# Nanobody design against an Arcanobacterium PTS sugar transporter

The target is a PTS sugar transporter from Arcanobacterium, possibly a single domain of it, and the binder is a 126-residue nanobody.

Target sequence: MRITEEVAAERPHLQAEEVVAACGGITNIRRIDGSISRITLFLFDMTLVDVLRLRQMGIYSVVIQKESVQLIIGPEAETLLYKIAEKFGNPEEKF

Starting nanobody: QVQLVESGGGLVQAGDSLRLSCAASGRTFSRYDMGWFRQALGKEREFVAVITWRGGDTYYTDSVKGRFTISRDNAKNTVYLQMNSLKPEDTAVYYCARREWVLEGSRRRLTLKYYWGQGTQVTVSS

The predicted pose of the binder on its target:
């Protein structure tokens, strides 16, 4: 990545595809809740969570729960939720 | 309610092939991901395969890769599961599924919803 690129254009640390892959892929996700600073992904199989991969993306606060993983990512949380919906969701006419 | 109707199940021997079909009525059309799940007696329903509406990408659970192929015919509103080299472990009720993402909770919750057919029994004897 070029150091001189436009930082204000938000160099995406968090790619929707990469976050989903680190959680076992879209077929492993049953629900995603978003809040101001957090995304909680409820999963079918918790053993598929790749915590190291999440941390390598810059998600340092990863909370493992019984059937979910919570990513504490700050103000980008809602944006990531919508990016996941755009990449993996249905057309807007159904949303 | 009957929006998805599976067919093609039956009793076969190990090593045989079987082709499942799922006819979708109503609003199951080219704008939804379609998939197959299965549930063996006494077990939870498990993911088998999905084919996306955009681009037709396919994904499979590891135990069926190389043996099962999901496909769709959008003109007929039908999704198929070609099952080759069947094993006794494949014995289950197979459910066709429509997969949909829904925004809920004042648009702060993205829920993955599955709409299911009635299921078709596949039994593989040794």
């Amino acid at each position: 990545m070029r150091i001189t690129e436009e930082v204000a254009a938000e160099r995406p640390h968090l790619q929707a595809e990469e976050v989903v892959a680190a959680c076992g892929g879209i077929t492993n996700i049953r629900r995603i809740d978003g809040s101001i600073s957090r995304i909680t992904l409820f999963l079918f199989d918790m053993t598929l969570v790749d915590v190291l991969r999440l941390r390598q993306m810059g998600i340092y606060s990863v909370v493992i729960q019984k059937e979910s993983v919570q990513l504490i990512i700050g103000p980008e949380a809602e944006t990531l939720l919508y990016k996941i919906a755009e990449k993996f969701g249905n057309p807007e006419e159904k949303f | 309610q009957v929006q998805l109707v599976e067919s093609g199940g039956g009793l076969v021997q190990a090593g045989d092939s079987l082709r499942l079909s799922c006819a979708a009525s109503g609003r199951t059309f080219s704008r939804y991901d379609m998939g197959w799940f299965r549930q063996a007696l006494g077990k939870e329903r498990e993911f088998v395969a999905v084919i996306t509406w955009r681009g037709g990408d396919t994904y499979y659970t590891d135990s069926v890769k190389g043996r099962f192929t999901i496909s769709r015919d959008n003109a007929k509103n039908t999704v198929y599961l070609q099952m080759n080299s069947l094993k006794p472990e494949d014995t289950a009720v197979y459910y066709c599924a429509r997969r949909e993402w829904v925004l809920e909770g004042s648009r702060r919750r993205l829920t993955l919803k599955y709409y299911w057919g009635q299921g078709t029994q596949v039994t593989v004897s040794s």

The target's site combines a strand (R30 to G34), the preceding residues I26 and T27, a helix (E78 to F88), and loop residues F44 and G89 to P91. The nanobody's CDR3 initially pairs with the strand, while CDR1 and CDR2 meet the loop around target P91.

All structures and effects described here are computational predictions, not measurements. Numbering is sequential along each chain and follows no antibody scheme. Each round mutates the parent sequence, the best nanobody so far.

## 1. L112P/Y114D

L112P/Y114D is predicted to be deleterious, and the variant has no reliable binding pose. In the parent, CDR3 L112 makes a backbone hydrogen bond with target R30, and Y114 rests against target F44. Proline lacks an amide hydrogen and aspartate suits an aromatic neighbour poorly, so either could be responsible.

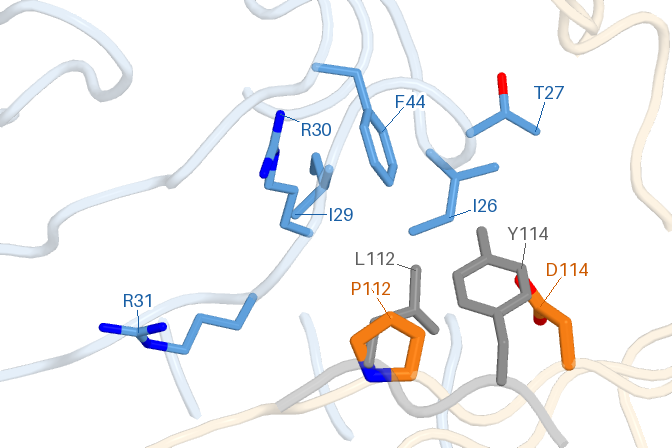
L112P/Y114D near target R30 and F44, with old side chains gray, new ones orange and target residues blue. Throughout, dashed lines are the polar contacts of just the one model drawn; the text goes by what most predictions agree on, which may be fewer bonds.

## 2. Y32M/R99V

With Y32M/R99V, the modelled interface deteriorates. The parent's CDR1 Y32 contacts target N90, and its CDR3 R99 lies against target I26. Both replacements give up polar groups, but the variant cannot be placed with confidence, leaving the cause unresolved.

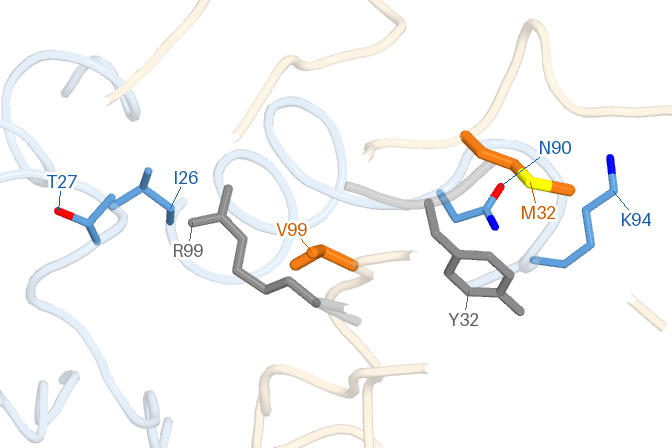
Y32M/R99V with target I26, T27 and N90.

## 3. Y59R/W101L

Y59R/W101L gives a large predicted gain. In CDR2, Y59 has no stable contact, whereas R59 touches and hydrogen-bonds to target T27. In CDR3, L101 keeps tryptophan's contact with target I26, gives up target I32, F88 and G89, and bonds to target N90 through its backbone.

The pose shifts, adding hydrogen bonds from binder Y32 to target E93 and binder R54 to the backbone of target K87. Neither mutation can be credited alone, and both enter the parent sequence.

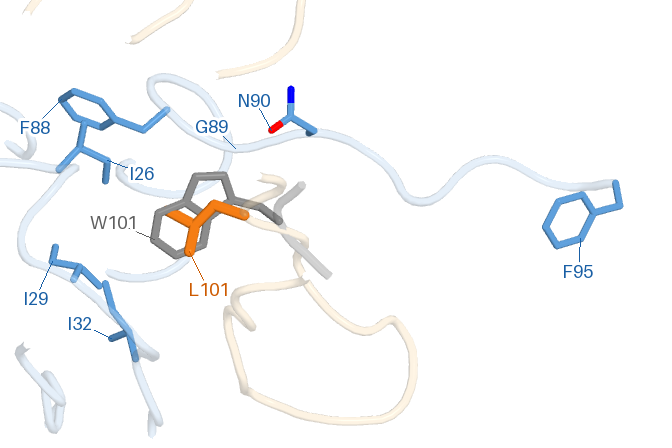
W101L with target I26, I32, F88, G89 and N90.

## 4. R108I

The predicted effect of R108I is negative. This CDR3 position keeps its backbone hydrogen bond with target G34 but loses its packing there and a salt bridge to target E78. The lost charge may matter, or a branched hydrophobic side chain may simply fit these polar surroundings poorly.

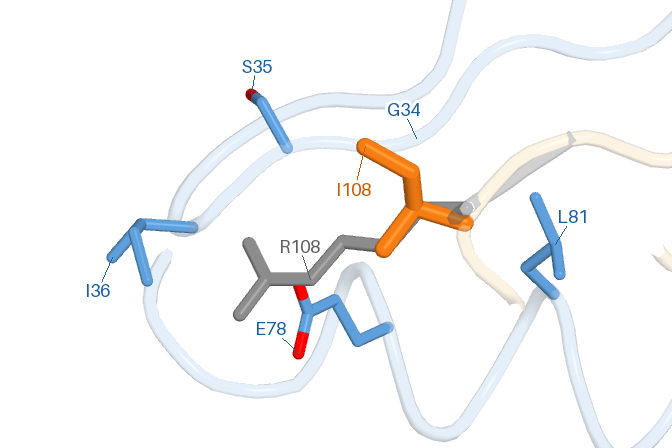
R108I with target G34 and E78.

## 5. R59D/L103F

R59D/L103F is predicted to be severely damaging, with no dependable pose. Aspartate is shorter than the arginine that reaches target T27 and cannot donate its hydrogen bond. Phenylalanine may crowd the helix face where CDR3 L103 meets target L81, Y82 and A85. The two effects cannot be separated.

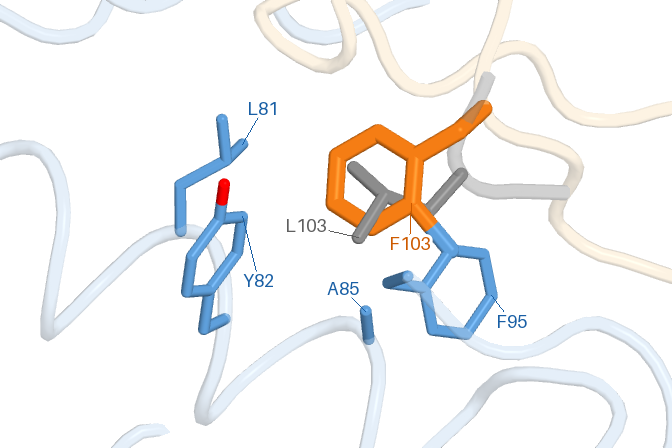
L103F with target L81, Y82 and A85.

## 6. R99Y/E100L

R99Y/E100L produces a predicted loss. Binder R99 hydrogen-bonds to the backbone of target I26 and I29, whereas tyrosine only leans against target I26 and T27. Binder E100 grazes target N90, and its leucine replacement meets target G89.

The pose moves, and CDR1 loses its hold on target N90 and E93. The added packing apparently does not repay the lost hydrogen bonds.

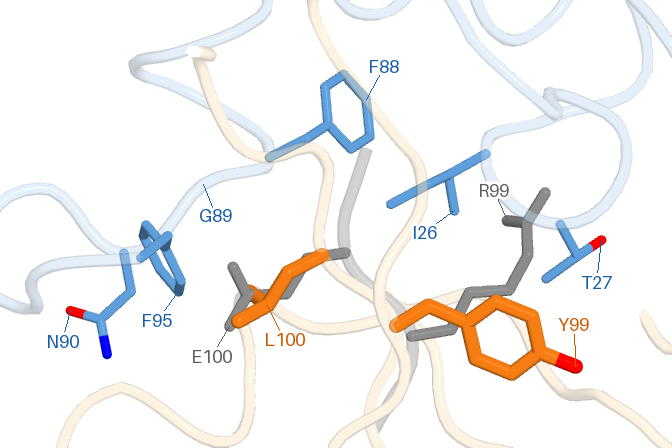
R99Y/E100L with target I26, T27, G89 and N90, the old binder superimposed on the new pose.

## 7. R31Y/R109Y

The modelled interface deteriorates with R31Y/R109Y. Binder position 31 keeps its backbone hydrogen bond to target N90. In CDR3, Y109 removes a close approach of like charges with target R31, but reduces the salt bridge with target D33 to simple contact. That bridge may be worth more than the repulsion costs, although the CDR1 mutation could also contribute.

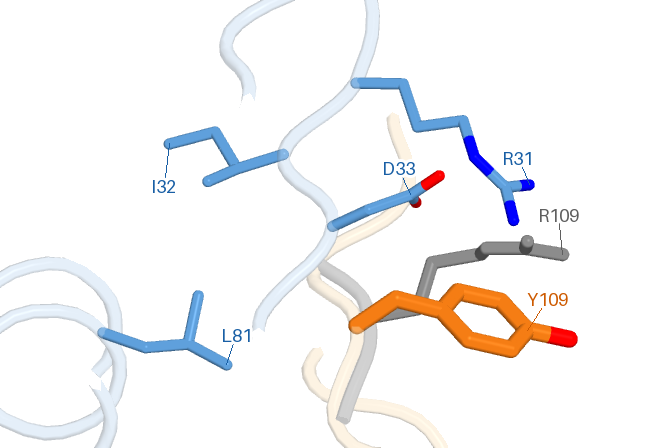
R109Y with target R31 and D33.

## 8. L110K/K113Q

For L110K/K113Q, the predicted effect is strongly negative. Binder L110 pairs its backbone with target I32 and nestles among target I32, I84 and A85. Lysine abandons these contacts for target L81 and Y82 as the pose shifts. Binder Q113 only brushes target R30 and R31, where K113 has no lasting contact. The likeliest cause is the cost of putting a charge in leucine's hydrophobic pocket.

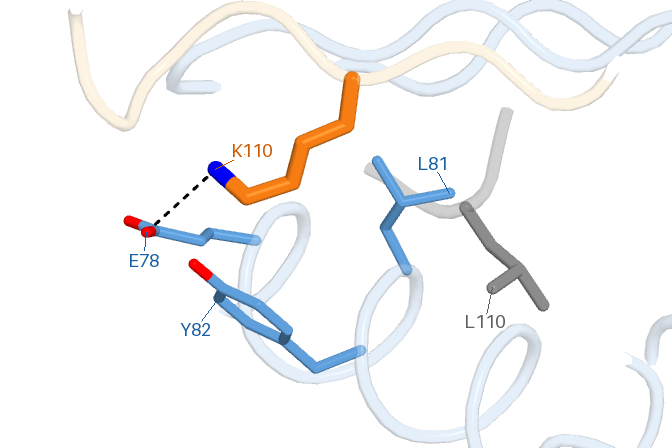
L110K with target E78, L81 and Y82, the old binder superimposed on the new pose.

## 9. L110D/T111D

L110D/T111D brings a large predicted loss, and no credible pose emerges. Binder T111 has only marginal contact with target R30, while L110 sits against target I32, I84 and A85. Burying a carboxylate there is the more plausible problem, suggesting that neither charge suits position 110.

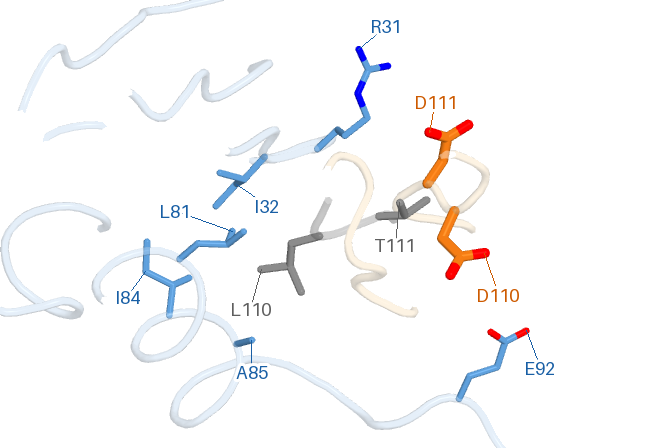
L110D/T111D near target R31, I32, I84 and A85, the variant superimposed on the parent's pose.

## 10. L110F

L110F is predicted to be highly deleterious. Phenylalanine retains the backbone bond with target I32 and the contacts with target I32, I84 and A85, and also reaches target G89. Elsewhere, binder R54 loses contact with target F88. These contacts hardly explain so large a loss, but the pocket may accommodate leucine better than a bulky, rigid ring.

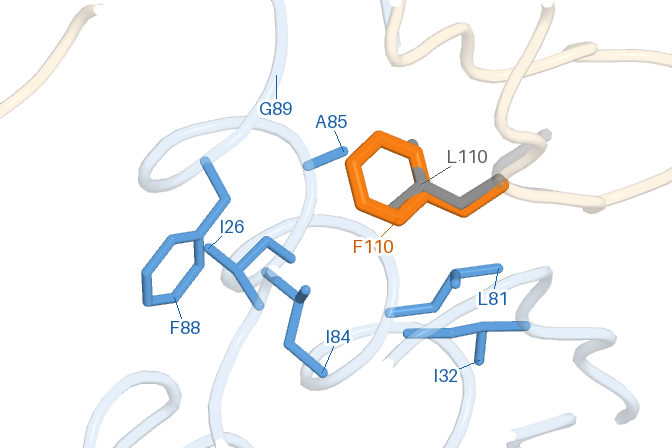
L110F with target I32, I84, A85 and G89.

## 11. L101N/Y114K

With L101N/Y114K, the modelled interface deteriorates sharply and the pose becomes uncertain. Binder L101 covers target I26 and bonds to target N90 through its backbone, while binder Y114 only skims target F44. Losing hydrophobic cover over target I26 is a reasonable explanation, though the new lysine may share the blame.

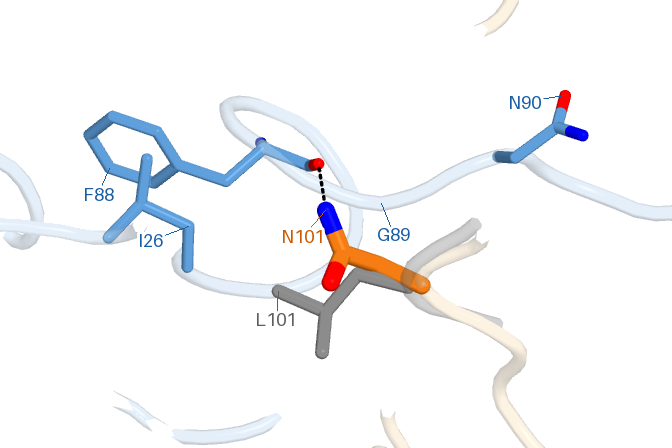
L101N with target I26, G89 and N90.

## 12. W53S/E100N

W53S/E100N is predicted to be neutral. CDR2 W53 lightly touches target K87 to N90, and serine makes no persistent contact. Binder N100 stays peripheral, near target N90 and P91. Binder R54 loses target K87 and F88, while binder R59 gains target F44. Neither mutated side chain seems essential in this pose, and the parent is retained.

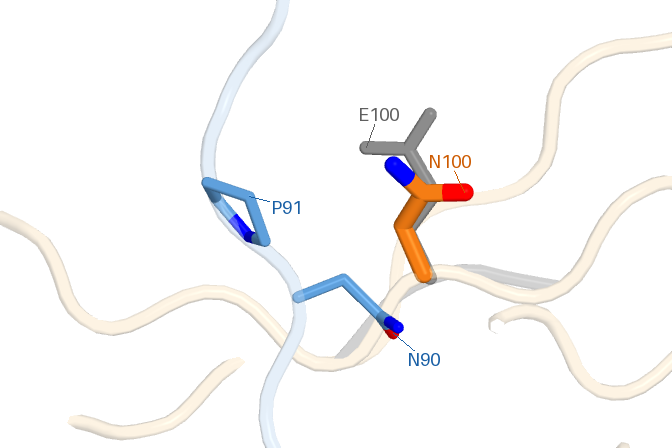
E100N with target N90 and P91.

## 13. T52S/R108N

T52S/R108N is predicted to be beneficial, and both mutations are carried forward. CDR2 S52, like threonine, sits at the edge of target I26 and T27. Binder N108 keeps the backbone bond with target G34 but gives up the salt bridge to target E78. Binder R59 trades its hydrogen bond to target T27 for contact with target F44.

The contacts do not clearly explain the gain. Since R108I loses the same salt bridge and fares worse, polarity may matter more than charge at 108, unless T52S is compensating.

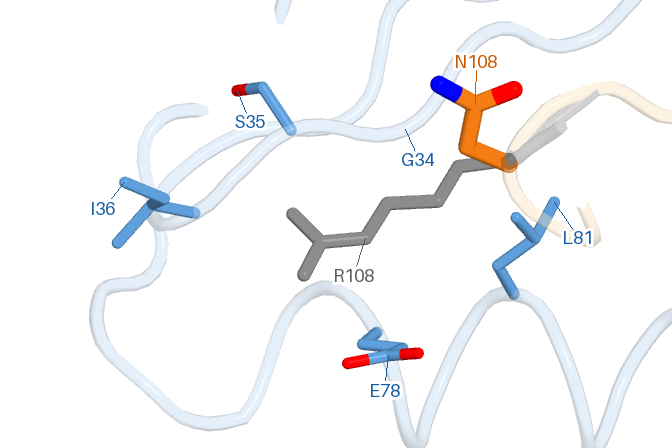
R108N with target G34 and E78.

## 14. L101W

The modelled interface improves with L101W, which restores the starting residue and joins the parent sequence. Tryptophan keeps leucine's contact with target I26 and a backbone hydrogen bond to target N90, and spreads across target I29, R30 and G89. This broader coverage appears to outweigh binder L103 losing target L81 and A85.

The result hints that Y59R drives the gain in round 3, although the backgrounds differ.

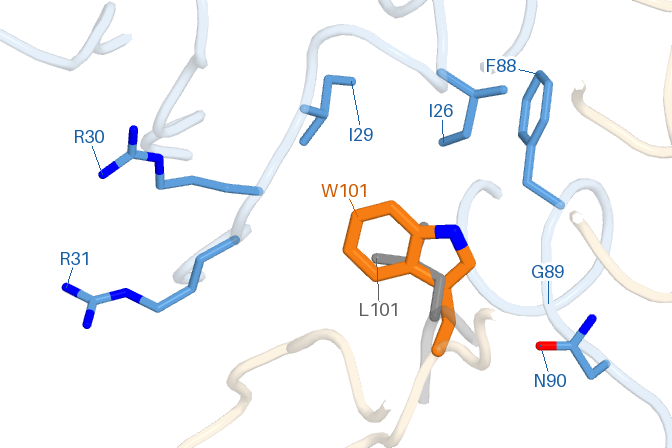
L101W with target I26, I29, R30, G89 and N90.

## 15. R59I

R59I is predicted to be damaging. In this parent, binder R59 hydrogen-bonds to the backbone of target T27 and lies against target T27 and F44. Isoleucine touches target T27 and N28 but cannot make that bond. Binder W53 also loses target F88, and binder R54 its salt bridge to target E17, despite a new bridge between binder K65 and target D45. Arginine's reach and polar tip probably help position CDR2.

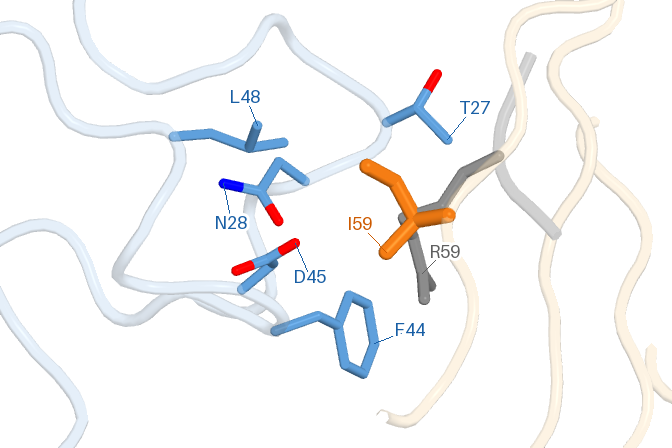
R59I with target T27, N28 and F44.

## 16. L112P

L112P, now on its own, results in a predicted loss. Binder L112 spans target R30 and F44, whereas proline reaches only target R30. Binder R99 also loses its hydrogen bond to the backbone of target I26. A shorter side chain and constrained backbone may both hurt, and this mutation plausibly contributes to the loss in round 1.

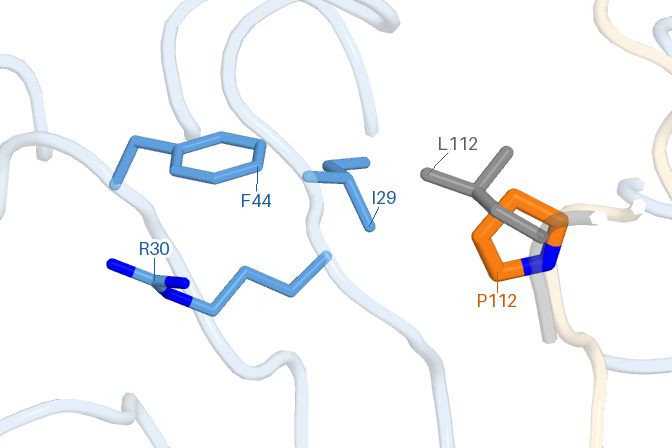
L112P with target R30 and F44.

## The resulting design

The best design is that of round 14, carrying T52S/Y59R/R108N relative to the start. Its interface is predicted with confidence and is a large computed improvement.

Final nanobody: QVQLVESGGGLVQAGDSLRLSCAASGRTFSRYDMGWFRQALGKEREFVAVISWRGGDTRYTDSVKGRFTISRDNAKNTVYLQMNSLKPEDTAVYYCARREWVLEGSRNRLTLKYYWGQGTQVTVSS

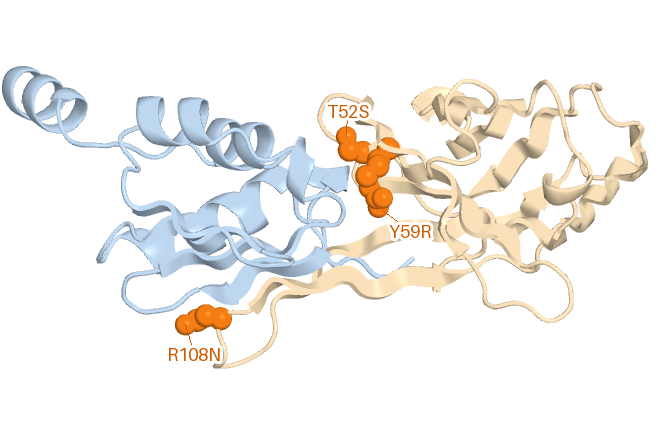
The final complex, with the target pale blue, the binder pale orange and side chains that differ from the start as orange spheres.

## What the target wants from a binder

The predictions favor a CDR3 that pairs its backbone with target I32 and G34 and sets leucine at binder position 110, against target I32 and A85. Position 101 does best with tryptophan across target I26, I29, R30 and G89. Position 112 favors leucine over proline beside target R30 and F44, and position 59 favors arginine reaching target T27.

Paired mutations give weaker support for keeping binder R99 at the backbone of target I26, R109 at target D33 and L103 against the helix. Binder 108 appears to suit a polar residue, with no need for a salt bridge.

The models argue against a charge or phenylalanine at binder 110, isoleucine at 59 or 108, proline at 112 and, less certainly, asparagine at 101.